Target, a BrnT family toxin from Actinomycetes: MGSPADAEFLEIDERNELHITKHGITAAELEQVFENYPVWAPNRRGRTATYLMVGRTFGGRPVIAAVFYDEMRRVVRPISVRECTQAEINKWL
Binder, the starting nanobody: QVQLQESGGGLVQPGGSLRLSCIASGRTSSIASTGWFRQVPGKERTFVSGIGWRGGIAYYVNSVKGRFTISRDRAKNTVYLQMNSLKPEDTAVYYCAAMVGPFAYDYWGQGTQVTVSS

The two are predicted to dock like this:
Amino acid sequence: MGSPADAEFLEIDERNELHITKHGITAAELEQVFENYPVWAPNRRGRTATYLMVGRTFGGRPVIAAVFYDEMRRVVRPISVRECTQAEINKWL
Amino acid sequence: QVQLQESGGGLVQPGGSLRLSCIASGRTSSIASTGWFRQVPGKERTFVSGIGWRGGIAYYVNSVKGRFTISRDRAKNTVYLQMNSLKPEDTAVYYCAAMVGPFAYDYWGQGTQVTVSS
Repeated sequence: MGSPADAEFLEIDERNELHITKHGITAAELEQVFENYPVWAPNRRGRTATYLMVGRTFGGRPVIAAVFYDEMRRVVRPISVRECTQAEINKWL
Repeated sequence: QVQLQESGGGLVQPGGSLRLSCIASGRTSSIASTGWFRQVPGKERTFVSGIGWRGGIAYYVNSVKGRFTISRDRAKNTVYLQMNSLKPEDTAVYYCAAMVGPFAYDYWGQGTQVTVSS
């Protein structure tokens, strides 16, 4: 059973960048979160193969993202991204 | 569990260069990323640059982009900050810090003074 923690690549391109950055998190910041050993959890409100990626940028900014995990390609593709609430920081970080 | 030691600070003229080093020891396999911060007296520490230990992805705040380069030598557990084209505004105490997993920076070095003046 594949885990998004095994993902090798975070897929951000021109087609999804505007959507995922609408809450003020840049693509570069999200790449940092992916690199920075984030917490992975099933997204129980989402479809199969959707997960939460929760972590921090190198500057310490707390970020939560819903992602789709393509197990065959070992790629995660962000669906939505925002800064964590304080409750989410307390729960995950 | 993780100890950090900075070195390489000093006094330079505007336009000069310095290279800071941050040597990590202890449970270094747990480090996710290393960041450089700087602090001017009376103000909070501010982030300057960071690098991931897994993939070596580097990030810089806009004010230093193009002038500073962060890098790592995994064999030596050392992170470097090459600072070129230094300006008086870069004068500060520079600290390295380590993040273990996705948590806040819990491990800090002692700081090294960088002074840029004519």

Residues were numbered sequentially along each chain as shown. No laboratory binding data stand behind these notes: the structures and the outcomes alike were computed.

The nanobody was modelled against a patch of the target where the end of a helix (Gln32, Phe34, Glu35) runs into a loop (Asn36, Tyr37). Beside it lay a second loop with Phe58 and Gly59, a strand residue, Arg56, and Leu93 near the chain's end. The patch was mixed in character: Glu35 acidic, Asn36 polar, Phe58 and Leu93 greasy.

All three binding loops of the binder took part. In CDR1, Ala32 and Ser33 met the target's Asn36, and Ser33 also hydrogen-bonded to it. In CDR2, Arg54 formed a salt bridge with Glu35, the backbones of Arg54, Gly55 and Gly56 hydrogen-bonded to the same residue, and Tyr59 lay against Gln32 and Phe58. In CDR3, Pro102 and Phe103 met Leu93, while Tyr105 touched Phe58 and hydrogen-bonded to its backbone. Phe47, from the framework, also touched Phe58.

## Trial 1: p.Gly55Arg + p.Ala104Gly

Binder Gly55, in CDR2, offered the target's Glu35 only a backbone hydrogen bond. Ala104, in CDR3, just grazed the target's Arg56.

Against the target, the double variant was predicted to perform better than the starting design, and it became the working design. Arg55 kept the backbone bond and added a salt bridge with Glu35, contact with Phe34, and a side-chain hydrogen bond to the backbone of Glu8. Gly104 still only grazed Arg56. The likely reason was charge: a positive side chain had met an acidic one.

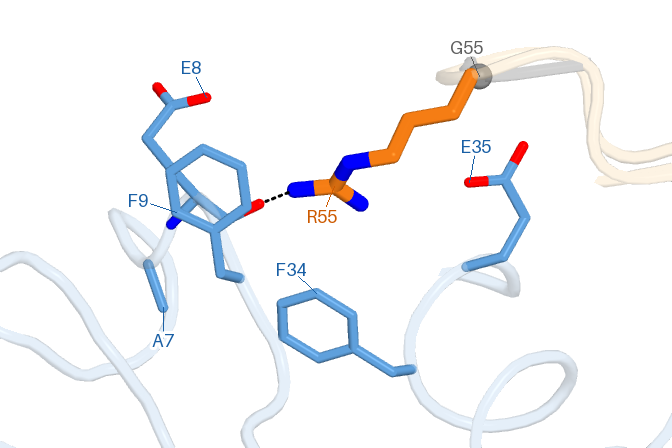
Close-up of p.Gly55Arg, with the old side chain in gray, the new one in orange and target residues, including Glu8, Phe34 and Glu35, in blue. Only one of the repeated predictions is pictured each time, with dashes for its possible hydrogen bonds; a bond that most other predictions lack is treated as absent in the text.

## Trial 2: p.Gly52Glu + p.Gly104Leu

Gly52, in CDR2, lightly touched the target's Glu35 and Phe58. Gly104 grazed Arg56.

With both replacements, the binder was predicted to bind the target much less avidly, and the working design stayed in place. The model no longer placed the binder reliably, so no new contacts could be read. Perhaps the added bulk was at fault, since glycine has no side chain to accommodate; the pair could not be separated.

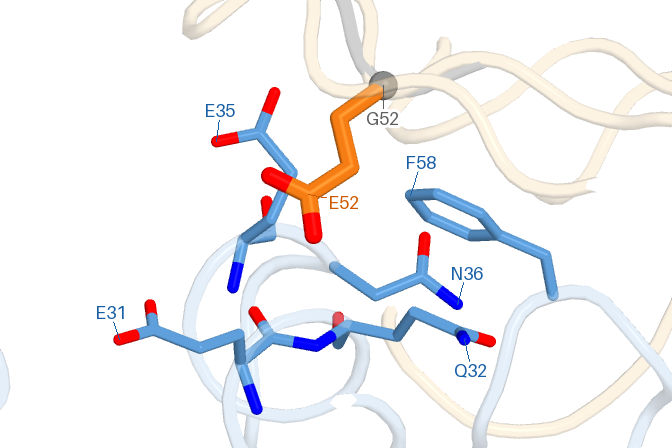
Close-up of p.Gly52Glu, laid onto the earlier design's pose, with target residues including Glu35, Asn36 and Phe58.

## Trial 3: p.Trp53Ser + p.Gly56Tyr + p.Gly101Ile

Trp53, in CDR2, made slight contact with the target's Glu35, and neighboring Gly56 gave Glu35 a backbone hydrogen bond. Gly101, in CDR3, skimmed Asn36 and Tyr37.

Entry note: this variant was predicted to bind the target far less tightly than the working design, which was retained. The three replaced positions kept essentially the same contacts. The losses were elsewhere in CDR3: Pro102 left the target's Pro38 and Gly55, and Phe103 left Val39. Bulk at position 101 may have disturbed that loop, though the contacts did not settle the matter.

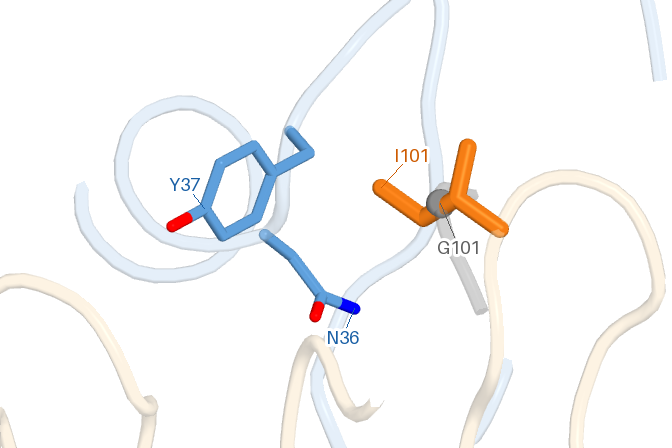
Close-up of p.Gly101Ile, with the target's Asn36 and Tyr37.

## Trial 4: p.Tyr59Leu + p.Gly101Ala

Tyr59, in CDR2, lay against the target's Gln32 and Phe58. Gly101 skimmed Asn36 and Tyr37.

Swapping in this pair was predicted to leave a much weaker binder of the target, so nothing was carried forward. No dependable placement came out of the model. Leucine lacks the aromatic ring that tyrosine had set against Phe58, which may have mattered, but the alanine at 101 could equally have contributed.

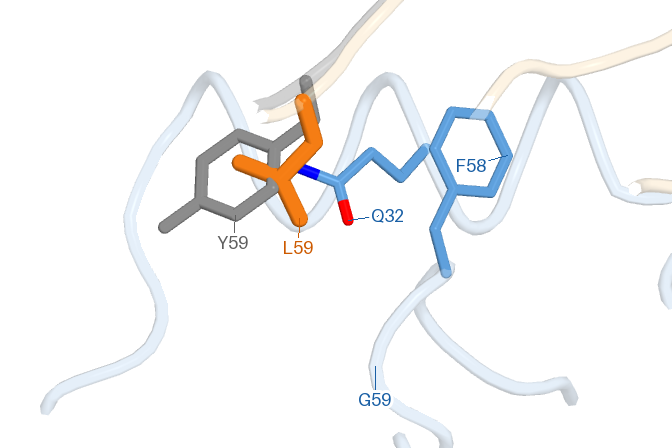
Close-up of p.Tyr59Leu, with the target's Gln32, Phe58 and Gly59.

## Trial 5: p.Gly50Trp + p.Gly52Arg

Gly50, at the start of CDR2, brushed the target's Phe58. Gly52 lightly touched Glu35 and Phe58.

Against the target, the double variant was predicted to perform far worse than the working design, which stood unchanged. The binder's position became uncertain in the model. Arginine at 52 brought a positive charge near Glu35, yet that did not rescue the pair; two large side chains in place of two glycines probably needed more room than was available.

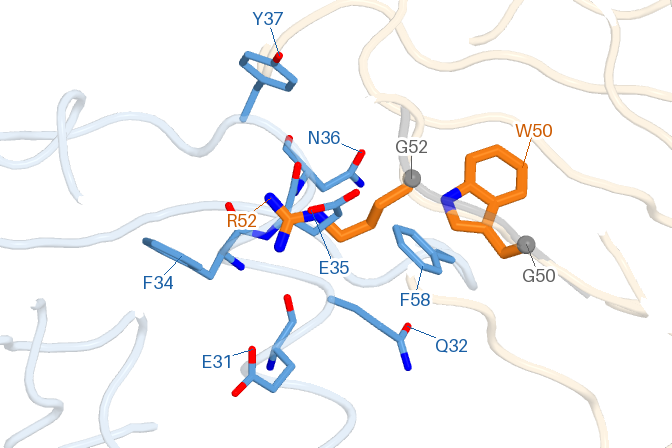
Close-up of p.Gly50Trp and p.Gly52Arg, laid onto the earlier design's pose, with target residues including Glu35, Asn36 and Phe58.

## Trial 6: p.Ser33Ile + p.Arg55Lys + p.Gly104Pro

Ser33, in CDR1, hydrogen-bonded to the target's Asn36 and touched Phe58. Arg55 held its salt bridge with Glu35 and its bond to the backbone of Glu8. Gly104 grazed Arg56.

With these three replacements, the binder was predicted to bind the target about as well as before, and the working design was not changed. Ile33 lost the hydrogen bond but touched both Asn36 and Phe58. Lys55 kept its hydrogen bonds, though not the salt bridge or the contact with Phe34. Pro104 settled against Arg56, and Ile57 gained Phe58. Greasy contacts may have offset the polar losses.

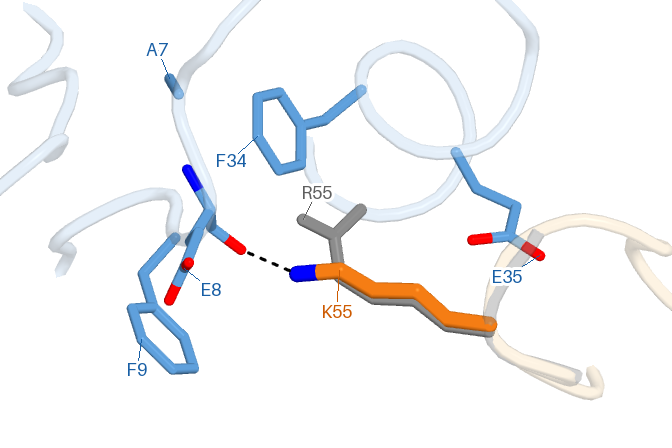
Close-up of p.Arg55Lys, with target residues including Glu8, Phe34 and Glu35.

## Trial 7: p.Arg54Gly + p.Arg55Tyr + p.Gly104Tyr

Arg54 hydrogen-bonded through its side chain to the backbone of the target's Phe34 and lay against Glu35 and Tyr37. Arg55 supplied the salt bridge with Glu35. Gly104 grazed Arg56.

Entry note: the triple variant was predicted to bind the target less tightly than the working design, which was kept. Gly54 retained only a backbone bond to Glu35. Tyr55 still bonded to the backbone of Glu8 but had no salt bridge. Tyr104 gained Arg56 and Gly60, evidently without making up the difference. The loss of two positive charges beside an acidic residue was the likeliest cause.

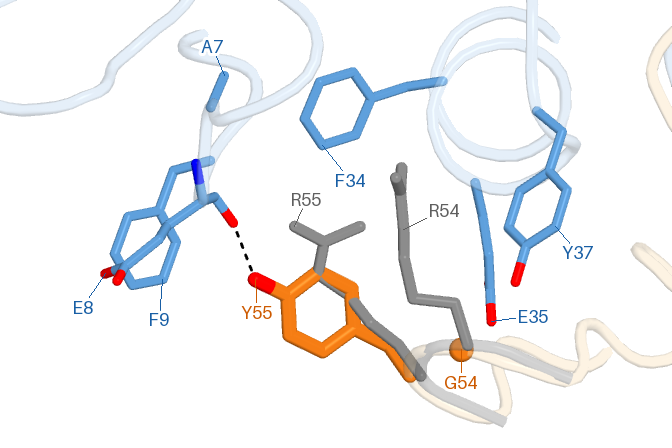
Close-up of p.Arg54Gly and p.Arg55Tyr, with target residues including Glu8, Phe34, Glu35 and Tyr37.

## Trial 8: p.Gly52Glu + p.Arg54Lys + p.Tyr105Leu

Gly52 lightly touched the target's Glu35 and Phe58. Arg54 made the contacts described in the previous trial. Tyr105, in CDR3, touched Phe58 and hydrogen-bonded to its backbone.

Swapping in all three was predicted to leave a much weaker binder of the target, and the working design remained. The model could not settle on a placement. Leucine cannot form the side-chain hydrogen bond that Tyr105 had made, a plausible part of the loss, but the three effects were not isolated.

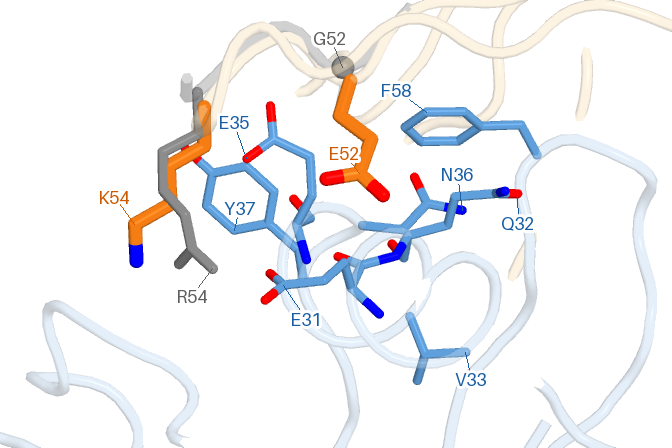
Close-up of p.Gly52Glu and p.Arg54Lys, laid onto the earlier design's pose, with target residues including Glu35, Tyr37 and Phe58.

## Trial 9: p.Ser33Tyr + p.Pro102Tyr

Ser33 bonded to the target's Asn36 and touched Phe58. Pro102, in CDR3, sat against Pro38, Gly55 and Leu93, and its backbone hydrogen-bonded to Arg56.

Against the target, this variant was predicted to perform far worse than the working design, and neither tyrosine was adopted. The modelled placement was too unsure to yield contacts. Both new side chains were much larger than the old ones, so crowding was a reasonable suspicion.

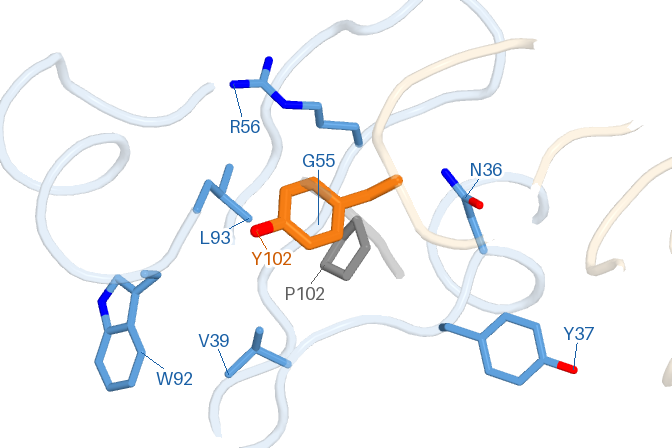
Close-up of p.Pro102Tyr, with target residues including Tyr37, Arg56 and Leu93.

## Trial 10: p.Gly50Trp + p.Gly52Tyr

The same two CDR2 glycines were replaced as in trial 5: Gly50 beside the target's Phe58, and Gly52 near Glu35 and Phe58.

With two aromatic residues here, the binder was predicted to bind the target much less avidly, and the working design carried on. Again the complex had no trustworthy arrangement. Aromatic rings might have been expected to suit Phe58, but bulk probably outweighed that.

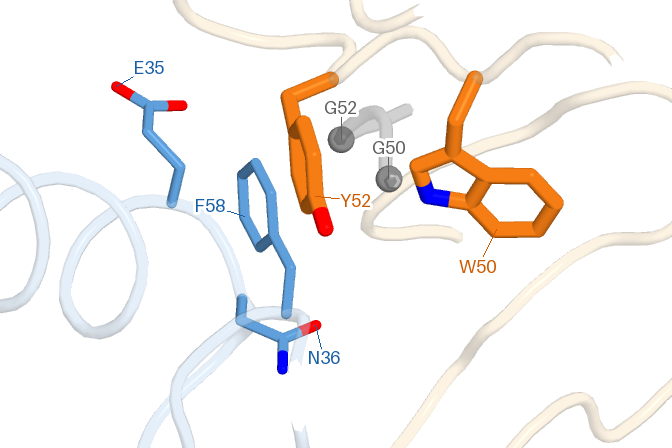
Close-up of p.Gly50Trp and p.Gly52Tyr, with the target's Glu35, Asn36 and Phe58.

## Trial 11: p.Ala32Ser + p.Arg54Lys + p.Phe103Tyr

Ala32, in CDR1, touched the target's Asn36 and Tyr37. Arg54 made its side-chain bond to the backbone of Phe34 and lay against Glu35 and Tyr37. Phe103, in CDR3, met Val39 and Leu93.

Entry note: the triple variant was predicted to bind the target more tightly than the previous best, and it became the working design. Ser32 kept both contacts and added a hydrogen bond to Asn36. Lys54 kept its backbone bond to Glu35 and its contact with Tyr37, but lost the bond to Phe34. Tyr103 matched Phe103, and Ile57 gained Phe58. A polar serine facing a polar asparagine was the clearest gain, though not proven to be the cause.

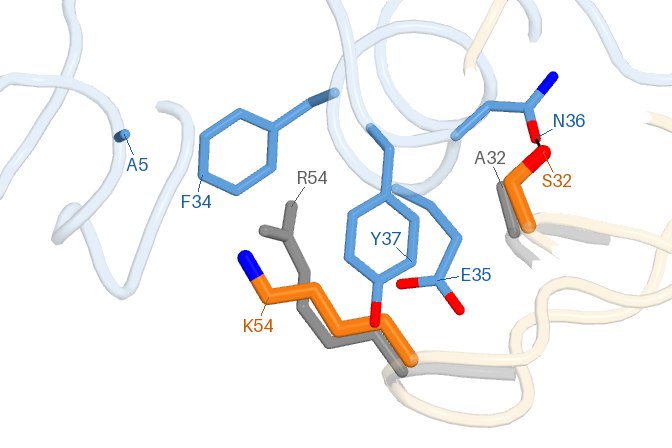
Close-up of p.Ala32Ser and p.Arg54Lys, with target residues including Glu35, Asn36 and Tyr37.

## Trial 12: p.Ser33Arg + p.Arg55Lys + p.Ile57Thr

Ser33 bonded to the target's Asn36. Arg55 held Glu35 by a salt bridge and bonded to the backbones of Ala7 and Glu8. Ile57, in CDR2, touched Glu35 and Phe58.

Swapping in this trio was predicted to leave a much weaker binder of the target, and the working design was unchanged. The model lost its firm placement. Lys55 had been tolerated in trial 6, so the other two were likelier suspects; threonine, for one, is smaller and more polar than isoleucine beside Phe58.

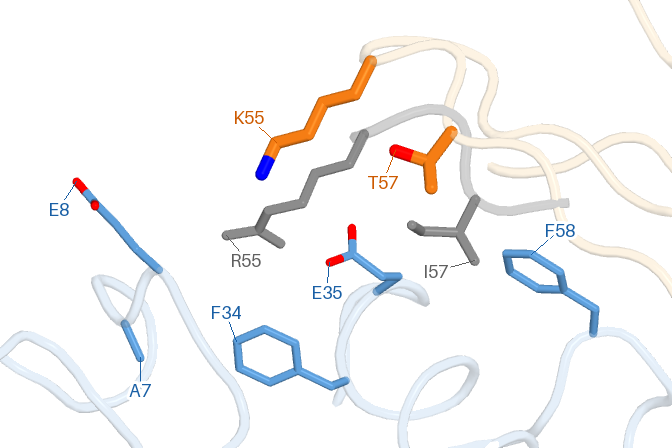
Close-up of p.Arg55Lys and p.Ile57Thr, with target residues including Glu8, Glu35 and Phe58.

## Trial 13: p.Gly50Arg + p.Gly52Leu + p.Met99Ile

Gly50 and Gly52 kept their light contacts with the target's Phe58, Gly52 also with Glu35. Met99, in CDR3, rested against Arg56.

Against the target, the triple variant was predicted to perform far worse than the working design, which was kept. No contacts could be assigned with confidence. Size at the two glycines remained the simplest explanation, with the part played by Ile99 unknown.

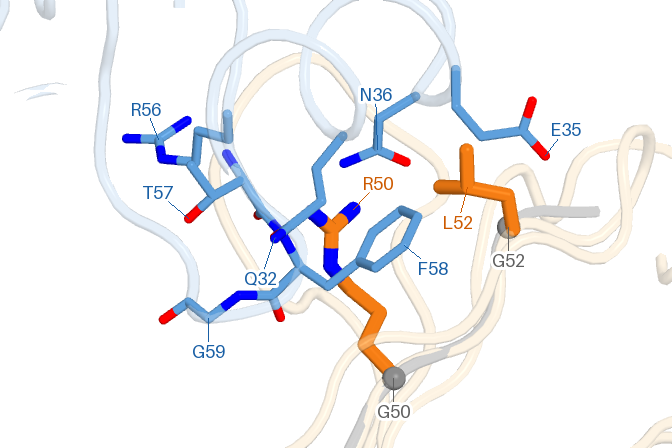
Close-up of p.Gly50Arg and p.Gly52Leu, laid onto the earlier design's pose, with target residues including Glu35, Arg56 and Phe58.

## Trial 14: p.Ser33His + p.Trp53Lys + p.Pro102His

Ser33 bonded to the target's Asn36, and Trp53 grazed Glu35. Pro102 lay against Pro38, Gly55 and Leu93, with its backbone bonded to Arg56.

With these replacements, the binder was predicted to bind the target much less avidly, and none was carried forward. The predicted placement was again unreliable. Histidine is bulkier than either serine or proline, which may have told at one or both positions.

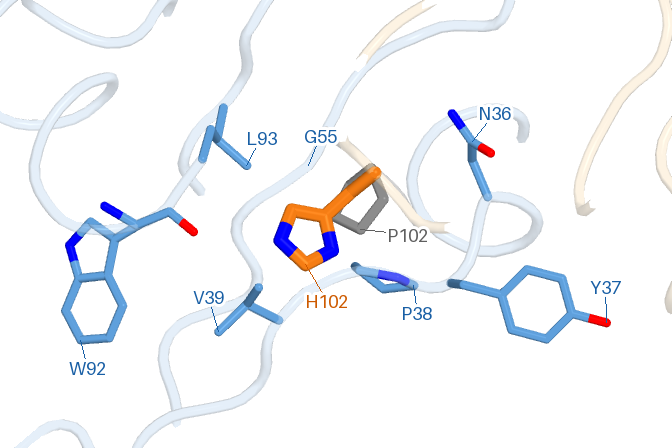
Close-up of p.Pro102His, with target residues including Pro38, Gly55 and Leu93.

## Trial 15: p.Ser33Val + p.Ile57Leu + p.Tyr59Phe

Ser33 bonded to the target's Asn36 and touched Phe58. Ile57 touched Glu35 and Phe58, and Tyr59 lay against Gln32 and Phe58.

Entry note: this variant was predicted to bind the target more tightly than the previous best, and it became the working design. Val33 gave up the hydrogen bond but touched Asn36 and Phe58. Leu57 reached Glu31 and Gln32 as well as its earlier partners, and Phe59 kept both of its own. Pro102 exchanged Pro38 for Tyr37, while Met99 lost Arg56 and Tyr103 lost Val39. More greasy surface around Phe58 probably helped.

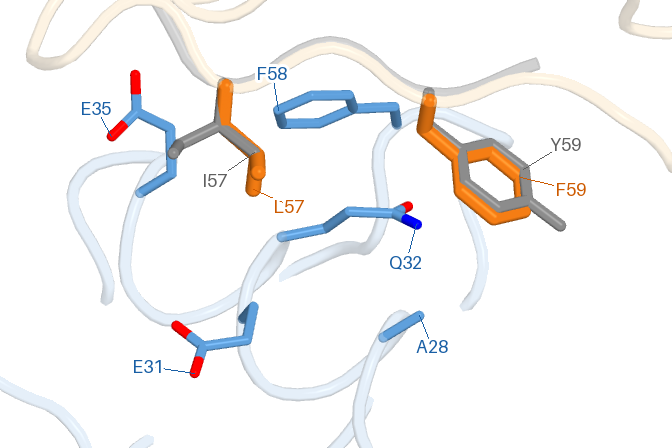
Close-up of p.Ile57Leu and p.Tyr59Phe, with target residues including Glu31, Gln32, Glu35 and Phe58.

## Trial 16: p.Gly56Arg + p.Gly104Phe + p.Tyr105Leu

Gly56 gave the target's Glu35 a backbone hydrogen bond, and Gly104 grazed Arg56. Tyr105 touched Phe58 and bonded to its backbone.

Swapping in this set was predicted to leave a much weaker binder of the target, and the working design was retained. Arg56 of the binder merely grazed Glu35, without the backbone bond. Phe104 found no lasting contact, and Leu105 only skimmed Phe58. Leu57 also lost Gln32 and Phe58. The missing tyrosine, with its ring and its hydrogen bond, was a likely contributor.

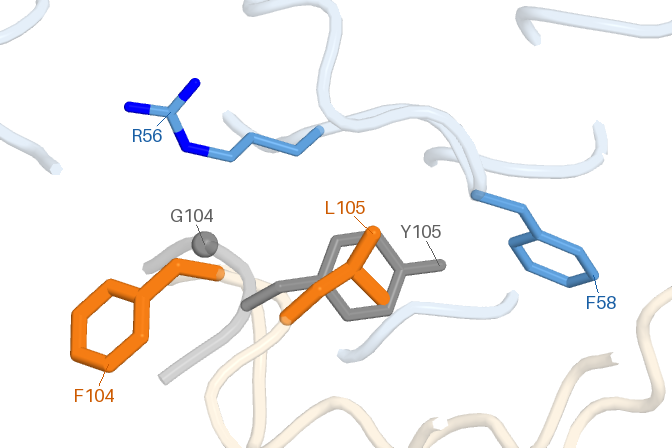
Close-up of p.Gly104Phe and p.Tyr105Leu, with the target's Arg56 and Phe58.

## Final design

The overall best was the design from trial 15, predicted to bind far better than the start, with a confidently modelled interface.

Final binder: QVQLQESGGGLVQPGGSLRLSCIASGRTSSISVTGWFRQVPGKERTFVSGIGWKRGLAFYVNSVKGRFTISRDRAKNTVYLQMNSLKPEDTAVYYCAAMVGPYGYDYWGQGTQVTVSS

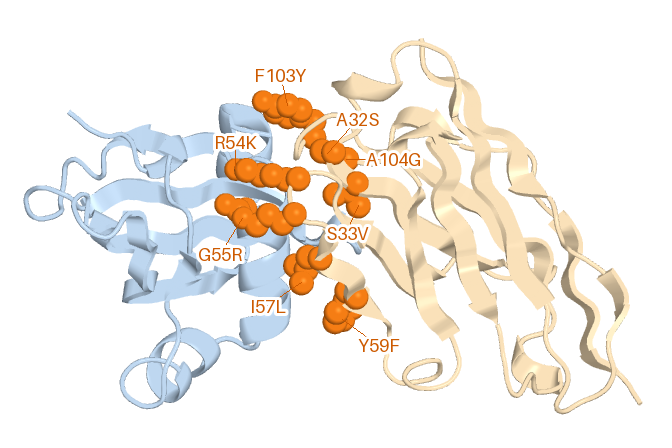
The whole final complex, with the target in pale blue, the binder in pale orange, and the side chains that differ from the start as orange spheres.

## What this target wants from a binder

The predictions favored a positive side chain at binder position 55, beside the target's acidic Glu35. Arginine was the better supported choice, and lysine held level in one combination. Position 54 accepted arginine or lysine. Gly56 was best left alone: its backbone bonded to Glu35, and both variants tried there, always in company, fared far worse.

Around the target's Phe58, greasy side chains were favored: leucine or isoleucine at 57, and an aromatic residue at 59. Position 33 accepted serine, isoleucine or valine, whereas tyrosine, arginine and histidine appeared only in failing combinations. Tyr105 was worth keeping for its contact and hydrogen bond with Phe58. Serine at 32 suited the target's Asn36.

In CDR3, Pro102 was best kept against Leu93, and position 103 took either phenylalanine or tyrosine. Glycine or proline at 104 was compatible with good predictions, while larger residues there came only with losses.

The clearest thing to avoid was a side chain at Gly50 or Gly52: acidic, basic, aromatic and greasy choices all went with large predicted losses. Gly101 looked similarly unforgiving. These replacements were never tried alone, so the warnings are strong hints rather than isolated effects.